# Varying a nanobody against an Ectobacillus HPr protein

The target is an HPr family phosphocarrier protein from Ectobacillus, or possibly one domain of it: MRVWETTLQKEWTLRYCQELVAELGLYEADFLLKTKDKTINMKSLLGLCSLLLQEGESVTICVFGDDEEEALHAVKQLFHTNQPS

The starting binder is a nanobody of 126 residues: EVQLVESGGGLVQPGGSLRLSCAASGRTFSDYSMAWFRQAPGQEREFVAGISSSGALELYADSVRGRFTNSRDNSKNTLYLQMNSLRAEDTAVYYCAASRLPALRGGYFKKSADYWGQGTLVTVSS

Modelled complex:
């Protein structure tokens, strides 16, 4: 299992959530996003869209599976692109 | 239906910069995920960078992360690749590709791409 802490940076559109779910779905690994209040399956569109309500919150992303190293790298890259500098 | 034409390749010294363009002809450029691939002599075509149809998601090969930046201007139907800190190993023919599928992962994109450009040569040599 790989763990990465980050901050939710911006409001995500439905289109963005659809694109992110499709990309993460290509990995064998599971992606869980944990907030203080909930745990979200990042491969679920409904789950991912609920994140649009939690800007600025610190979150923990857990990645586990046979390809977890590649999967963690990908999610860090995808989140980095969408974070304000 | 969609034609892709790369430009901006050339000869550059190591450490130099180039900006590649990929002009798309077609009415639905904004519906496509776009990617850059490259092929050096004797090697298979490899993923360099990808960008989602909205531009909100980007993905880079480890070998170019931090040096290359892809971007798109959907109003001009153009995909760009800014290449900085070029190295001899970046020498290749660079291709743009388009896919209706949203996924950017290079191996998947390569198999699912609907359109490919003809390529532009980048040579990095002292």
């Amino acid at each position: 299992m790989r763990v990465w802490e980050t901050t939710l940076q911006k409001e995500w559109t439905l289109r963005y959530c659809q694109e992110l779910v499709a990309e993460l779905g290509l990995y064998e690994a599971d992606f869980l996003l944990k907030t203080k209040d909930k745990t979200i399956n990042m491969k679920s569109l409904l789950g991912l869209c609920s994140l649009l309500l939690q800007e600025g919150e610190s979150v923990t992303i857990c990645v586990f599976g046979d390809d977890e190293e590649e999967a963690l790298h990908a999610v860090k890259q995808l989140f980095h692109t969408n974070q304000p500098s | 239906e969609v034609q892709l034409v790369e430009s901006g390749g050339g000869l550059v010294q190591p450490g130099g910069s180039l900006r590649l363009s990929c002009a798309a002809s077609g009415r639905t450029f904004s519906d496509y995920s776009m990617a850059w691939f490259r092929q050096a002599p004797g090697q298979e075509r490899e993923f360099v960078a990808g960008i989602s149809s909205s531009g909100a998601l980007e993905l880079y090969a480890d070998s170019v992360r931090g040096r290359f930046t892809n971007s798109r201007d959907n109003s001009k139907n153009t995909l760009y690749l800014q290449m900085n800190s070029l190295r001899a190993e970046d020498t290749a023919v660079y291709y743009c590709a388009a896919s209706r599928l949203p996924a950017l992962r290079g191996g998947y994109f390569k198999k699912s791409a609907d359109y490919w450009g003809q390529g532009t040569l980048v040579t990095v040599s002292s």

The site is a mostly helical surface of the target. It includes Arg15, Tyr16, Glu19, Ala22, Glu23 and Leu26, a second stretch with Glu70, His73, Ala74, Gln77 and Leu78, and the loop residues Tyr27, Asp67 and His80. Numbering runs sequentially along each chain and follows no antibody scheme.

All structures and outcomes here are computational predictions, not experimental measurements. Each variant is built on the current lead, the best design so far, and compared with it. The starting nanobody, which cannot be placed reliably on the target, is the first lead.

## 1. L57V/Y108L

Leu57 in the binder's CDR2 and Tyr108 in CDR3 both become smaller, and neither has known contacts beforehand. The variant scores below the starting design. Its placement is also uncertain, so no contacts explain the decline.

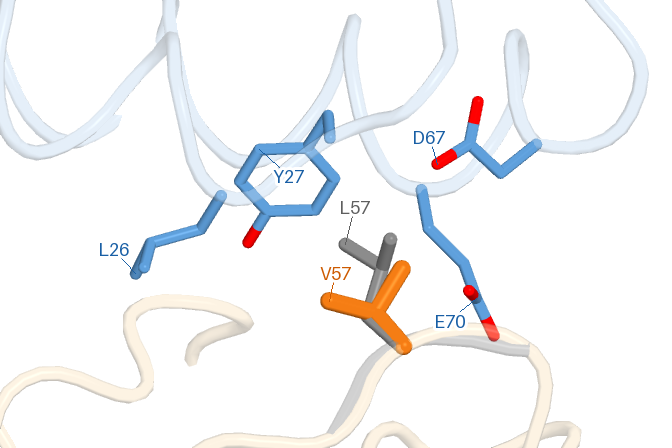
L57V near target Leu26, Tyr27, Asp67 and Glu70, with the old binder laid onto the new pose; close-ups show the old side chain in gray, the new in orange and the target in blue. Here and below, any dashes link polar atoms that lie close in one sampled model; the text goes by what most predictions agree on, which may be fewer bonds.

## 2. L59Y/S112N

These mutations replace Leu59 in CDR2 and Ser112 in CDR3, again with no earlier contacts to consult. The calculation favors the pair, and the variant becomes the current lead. A defined complex emerges, with Tyr59 resting against the target's Gln77 and Leu78 and Asn112 making no lasting contact. The ring may supply useful packing, but neither mutation can be credited alone.

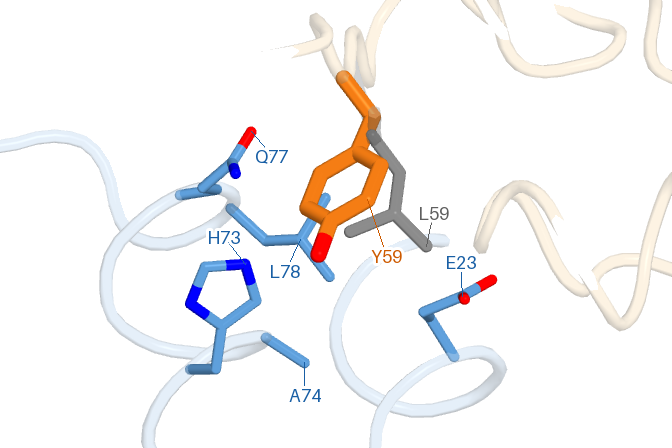
L59Y with target His73, Ala74, Gln77 and Leu78.

## 3. L57M

The binder's Leu57 nestles among target Tyr16, Glu19, Leu20, Glu23 and Leu78. With methionine in its place, the nanobody is predicted to bind far worse and has no dependable position. Both side chains are hydrophobic, so shape probably matters: compact, branched leucine may fit where a longer, more flexible chain does not.

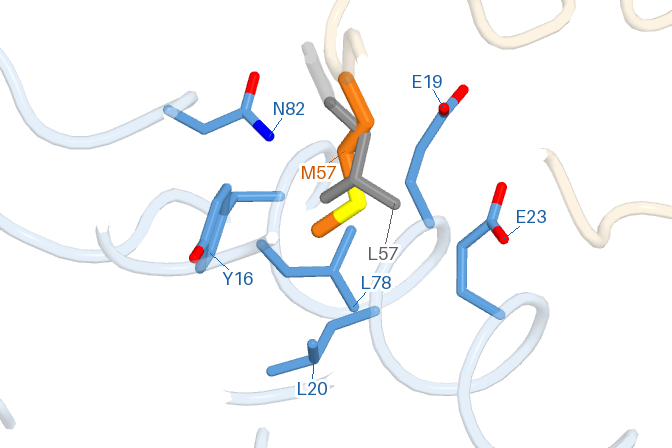
L57M among target Tyr16, Glu19, Leu20, Glu23 and Leu78.

## 4. L57E/Y59D

Acidic residues replace Leu57, in that same cluster, and Tyr59, which lies against target Gln77 and Leu78. This variant scores far below the current lead. The complex becomes uncertain, plausibly because charges now face nonpolar surface and Glu57 would approach the target's Glu19 and Glu23.

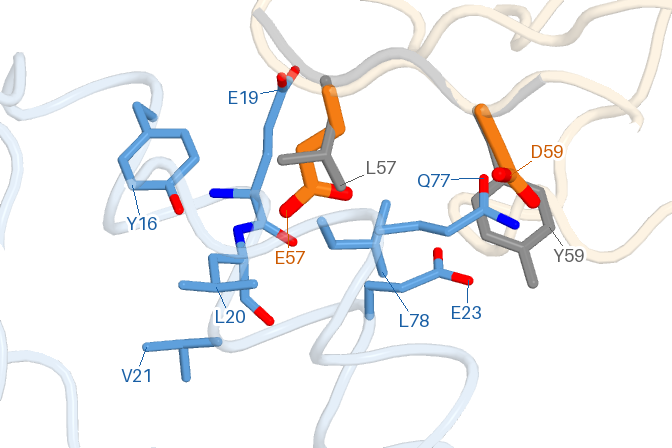
L57E/Y59D laid onto the earlier pose, near target Tyr16, Glu19, Glu23, Gln77 and Leu78.

## 5. R105F

Arg105 in CDR3 leans on the target's Tyr27 and forms a salt bridge with Glu70. Phenylalanine here is disfavored by the calculation, and the orientation of the binder becomes unclear. A phenyl ring could still meet a tyrosine, but it cannot pair with a carboxylate, so the missing charge is a likely cause.

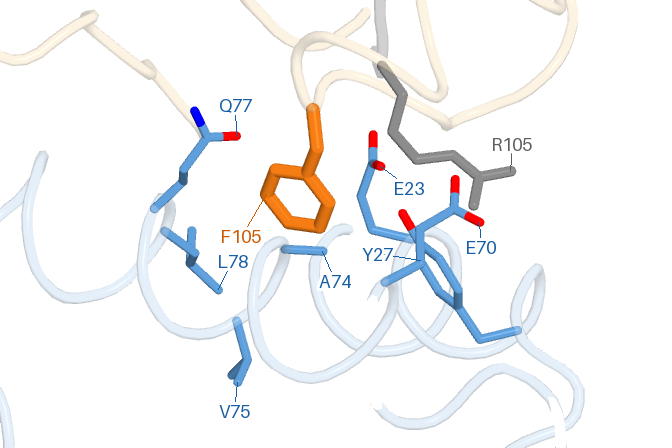
R105F near target Tyr27, Glu70 and Ala74.

## 6. S33T

Ser33 in CDR1 has no persistent contact with the target, and threonine adds a methyl group to it. Predicted binding improves, making this the current lead. Thr33 also stays clear of the target, so the contacts offer no explanation. The branched side chain might steady the neighboring loops.

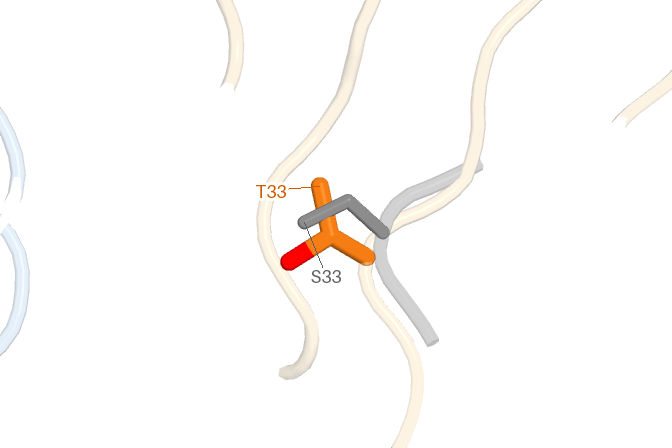
S33T, with no target residue close enough to draw.

## 7. S54E

Ser54 in CDR2 touches target Arg15 and hydrogen-bonds to Glu19 through both side chain and backbone. The glutamate variant is strongly disfavored by the calculation. It cannot be positioned reliably. Although glutamate might pair with Arg15, it removes a small hydrogen-bond donor and puts a larger, like-charged group beside Glu19, which probably costs more.

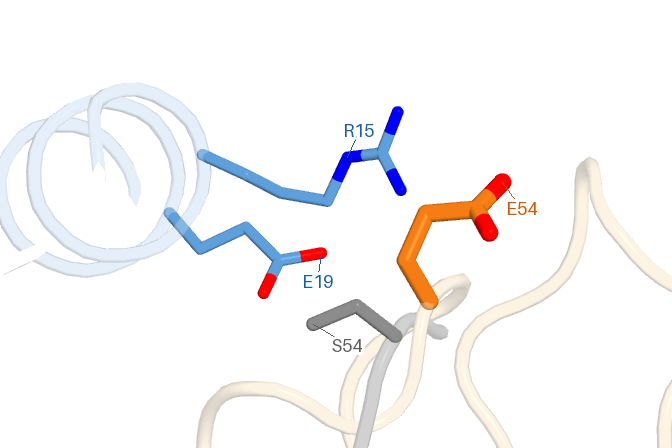
S54E with target Arg15 and Glu19.

## 8. Y59V/L104V

In the current lead, Tyr59 hydrogen-bonds to target His73 and covers Ala74, Gln77 and Leu78. Leu104 in CDR3 lies against target Glu23 and bonds to it through the backbone. Changing both to valine gives much worse predicted binding and no settled complex. Valine may be too short at either position, and its branching near the backbone could disturb CDR3.

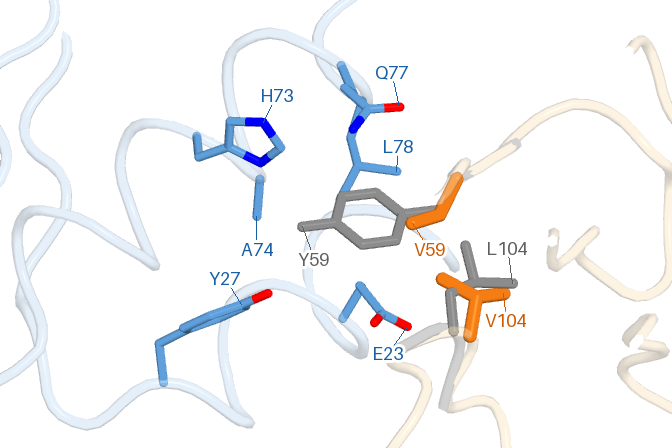
Y59V/L104V laid onto the earlier pose, near target Glu23, His73, Ala74, Gln77 and Leu78.

## 9. S52H/S54R

Both CDR2 serines hydrogen-bond to the target's Glu19, and Ser54 also meets Arg15. With histidine and arginine substituted, the design scores far below the current lead, and its placement is lost. Position 54 has now fared badly with either charge. That suggests a need for small hydroxyl groups around Glu19, although His52 may share the blame here.

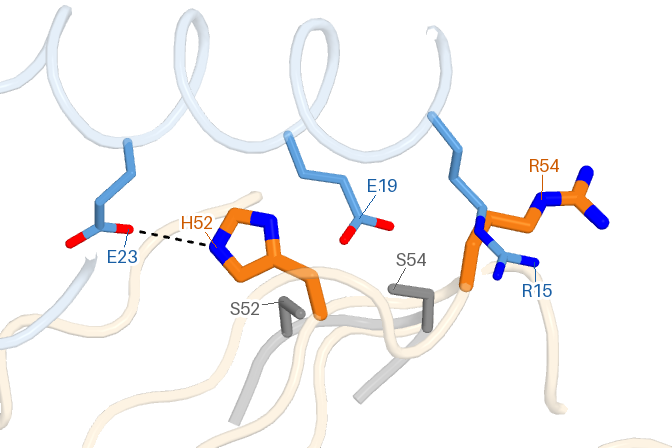
S52H/S54R with target Arg15, Glu19 and Glu23.

## 10. L57K/A103I

Lysine replaces Leu57, which contacts target Tyr16, Glu19 and Leu78, and isoleucine replaces Ala103, a CDR3 residue that grazes target Glu23 and Leu26. The calculation strongly disfavors this combination and finds no clear arrangement for it. Lysine suits the nearby acids in charge but probably cannot reproduce leucine's fit. Ile103 may also crowd the helix.

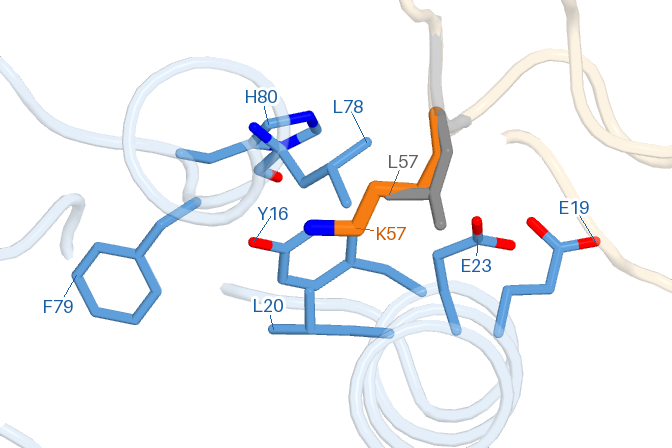
L57K laid onto the earlier pose, among target Tyr16, Glu19, Glu23 and Leu78.

## 11. Y59L/S99N

Tyr59, bonded to target His73 and lying over Ala74, Gln77 and Leu78, returns to the original leucine. Ser99 in CDR3, which has no regular target contact, becomes asparagine. The variant scores above the current lead and replaces it.

Leu59 keeps the packing without the hydrogen bond, so the tyrosine hydroxyl appears dispensable. Asn99 remains out of contact, while the binder's Arg105 gains a salt bridge to target Asp67. A small shift in CDR3 could be responsible, but the two mutations are not separated.

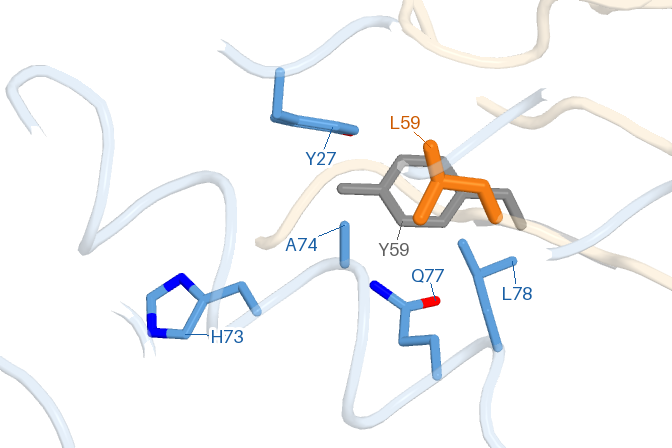
Y59L with target His73, Ala74, Gln77 and Leu78.

## 12. L59S/P102H

Leu59 covers target Ala74, Gln77 and Leu78, while Pro102 in CDR3 only brushes target Glu23 and Leu26. With serine and histidine respectively, the nanobody is predicted to bind much worse. No trustworthy complex results. Serine offers little nonpolar surface, and removing proline may loosen the loop; either could account for the decline.

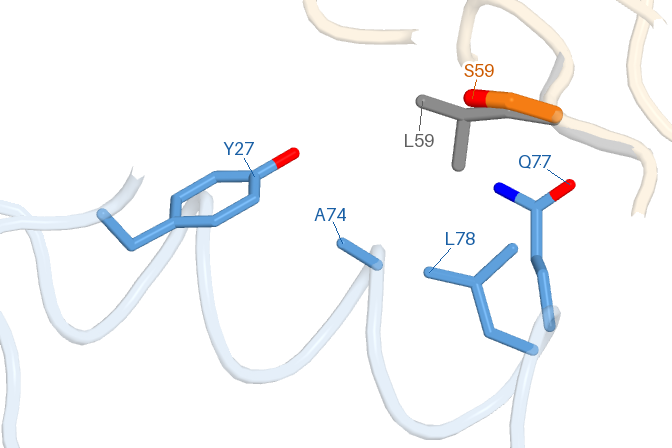
L59S laid onto the earlier pose, near target Ala74, Gln77 and Leu78.

## 13. T33N/P102Y

Asparagine replaces the noncontacting Thr33, and tyrosine replaces Pro102 at the fringe of target Glu23 and Leu26. The result scores far below the current lead. Tyr102 does reach the target's Ala22, while Asn33 touches nothing consistently. The new contact may not repay the loss of proline's rigidity, or of whatever indirect support Thr33 provides.

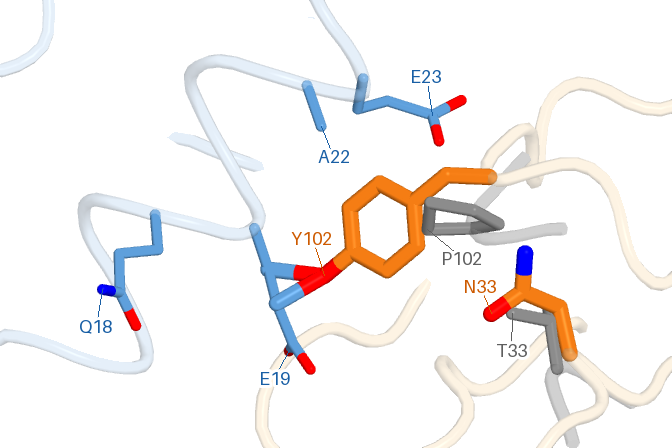
T33N/P102Y near target Glu19, Ala22 and Glu23.

## 14. L59R/A103Y

Larger residues replace Leu59, over target Ala74, Gln77 and Leu78, and Ala103, in light contact with target Glu23 and Leu26. The pair is strongly disfavored by the calculation.

Arg59 hydrogen-bonds to target Tyr27 and still touches Ala74, and Tyr103 meets Leu26. However, position 59 gives up Gln77 and Leu78, and the binder's Arg105 loses its salt bridge to Asp67. The new contacts seem to displace more valuable ones.

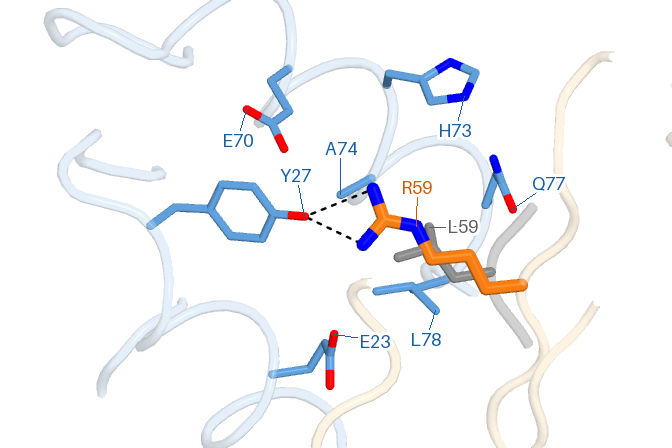
L59R with target Tyr27, Ala74, Gln77 and Leu78.

## 15. L59S/R105F

Serine replaces Leu59 on the target's Ala74, Gln77 and Leu78 patch, and phenylalanine replaces Arg105. That arginine now forms salt bridges with target Asp67 and Glu70, rests on Tyr27, and hydrogen-bonds to the backbone of Leu26 and, through its own backbone, to Glu23. Predicted binding is far worse, and the binder has no definite placement. R105F was already unfavorable alone, and shortening Leu59 probably weakens another anchor.

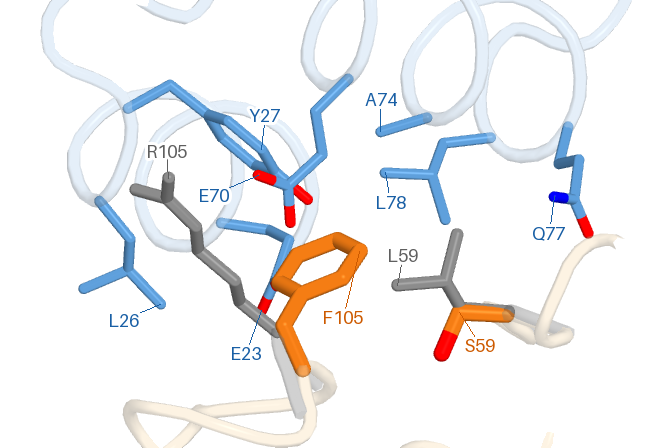
L59S/R105F laid onto the earlier pose, near target Glu23, Leu26, Tyr27, Glu70, Gln77 and Leu78.

## 16. L59G

Glycine removes the side chain with which Leu59 contacts target Ala74, Gln77 and Leu78. This variant scores far below the current lead and cannot be located reliably on the target. Here the loss belongs to position 59 alone. It probably reflects missing packing, though glycine's flexibility may contribute.

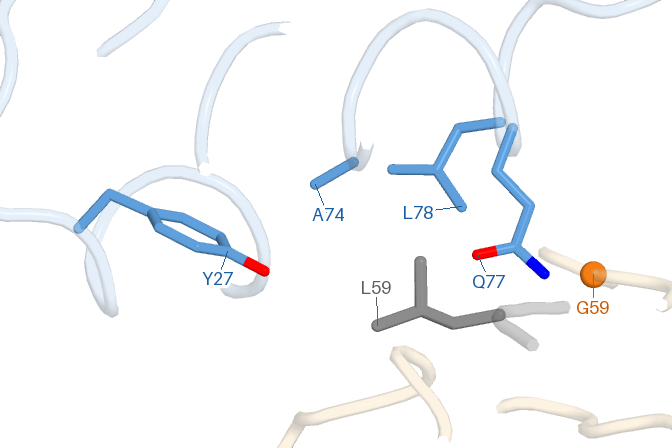
L59G near target Ala74, Gln77 and Leu78.

## 17. A56H/G106P

Ala56 in CDR2 touches target Tyr16 and makes a backbone hydrogen bond to His80, whereas Gly106 in CDR3 has no lasting contact. With histidine and proline in their places, the design is predicted to bind better and becomes the current lead.

His56 keeps both interactions and extends to target Arg15, and Pro106 skims Tyr27 and Glu70. Target Glu23 gains packing from Leu57 and Pro102 and a backbone hydrogen bond from Ala103, while losing the one from Arg105. Leu59 slips away from target Leu78. Broader coverage by histidine and a stiffer CDR3 are both plausible causes, and this pair cannot distinguish them.

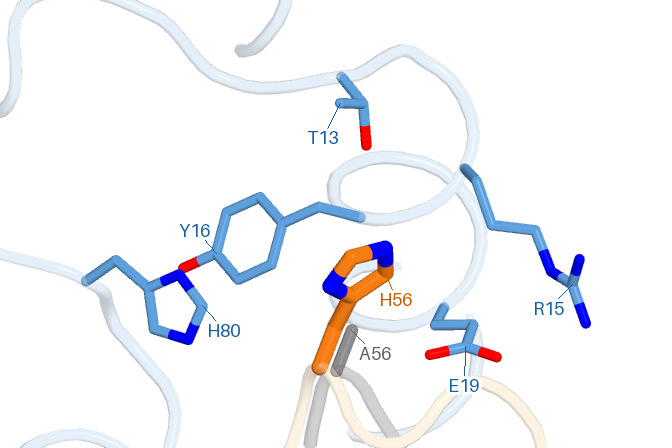
A56H with target Arg15, Tyr16, Glu19 and His80.

## 18. L101I/G107S

In CDR3, Leu101 has only marginal contact with target Glu23, and Gly107 has none that persists. The isoleucine and serine variant scores about level with the current lead, which is retained. Neither new residue engages the target. The binder's Arg105 regains its backbone bond to Glu23, but Leu57 loses contact with Glu23, and Pro102 with Ala22 and Glu23. These shifts may roughly cancel.

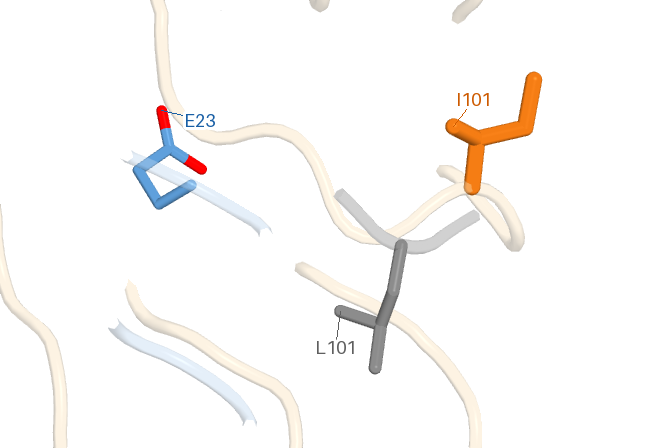
L101I beside target Glu23.

## 19. L101I

The same mutation of Leu101, at the edge of target Glu23, is now made alone. Predicted binding is essentially unchanged, and the current lead stays. Ile101 is again out of contact, and the same gains and losses appear at Arg105, Leu57 and Pro102. L101I is therefore enough to produce those shifts, and G107S appears to add little.

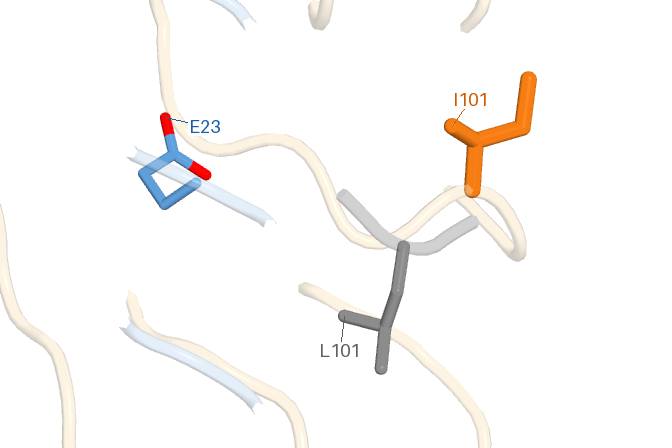
L101I, as a single mutation, beside target Glu23.

## The resulting design

The best design overall is variant 17: EVQLVESGGGLVQPGGSLRLSCAASGRTFSDYTMAWFRQAPGQEREFVAGISSSGHLELYADSVRGRFTNSRDNSKNTLYLQMNSLRAEDTAVYYCAANRLPALRPGYFKKNADYWGQGTLVTVSS

It carries S33T, A56H, S99N, G106P and S112N, with position 59 back at leucine. It is predicted to bind far better than the starting nanobody, although confidence in the modelled interface is only moderate.

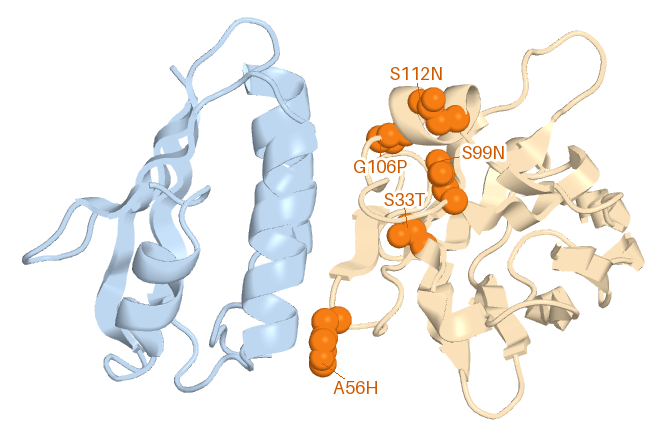
The whole final complex, with the target in pale blue, the binder in pale orange and side chains that differ from the start as orange spheres.

## What this target wants from a binder

The predictions favor small hydroxyl side chains around the target's Glu19, supplied by the binder's Ser52, Ser53 and Ser54, with Ser53 also bonding to Arg15. Beside them, they favor leucine at 57, against target Tyr16, Glu19, Glu23 and Leu78, and a sizable uncharged residue at 59, leucine or tyrosine, over Ala74 and Gln77. Histidine at 56 covers target Arg15 and Tyr16, though its benefit is seen only together with Pro106. The binder's framework extends this surface, with Tyr60 and Arg65 meeting Gln77 and Asp62 bonding to His73.

In CDR3, the predictions favor arginine at 105 to pair with the target's Asp67 and Glu70. The backbones of Ala103 and Leu104 bond to target Glu23, while Pro102 and Tyr108 lie against Leu26. Threonine at 33 helps without touching the target, and positions 101 and 107 tolerate the modest changes tried.

The changes to avoid are large or charged residues at 54, replacement of Leu57 even by methionine, small or charged residues at 59, and loss of the charge at 105. Bulky residues at 52, 102 and 103, and valine at 104, also appear only in disfavored variants, but always with a second mutation, so those warnings are less certain.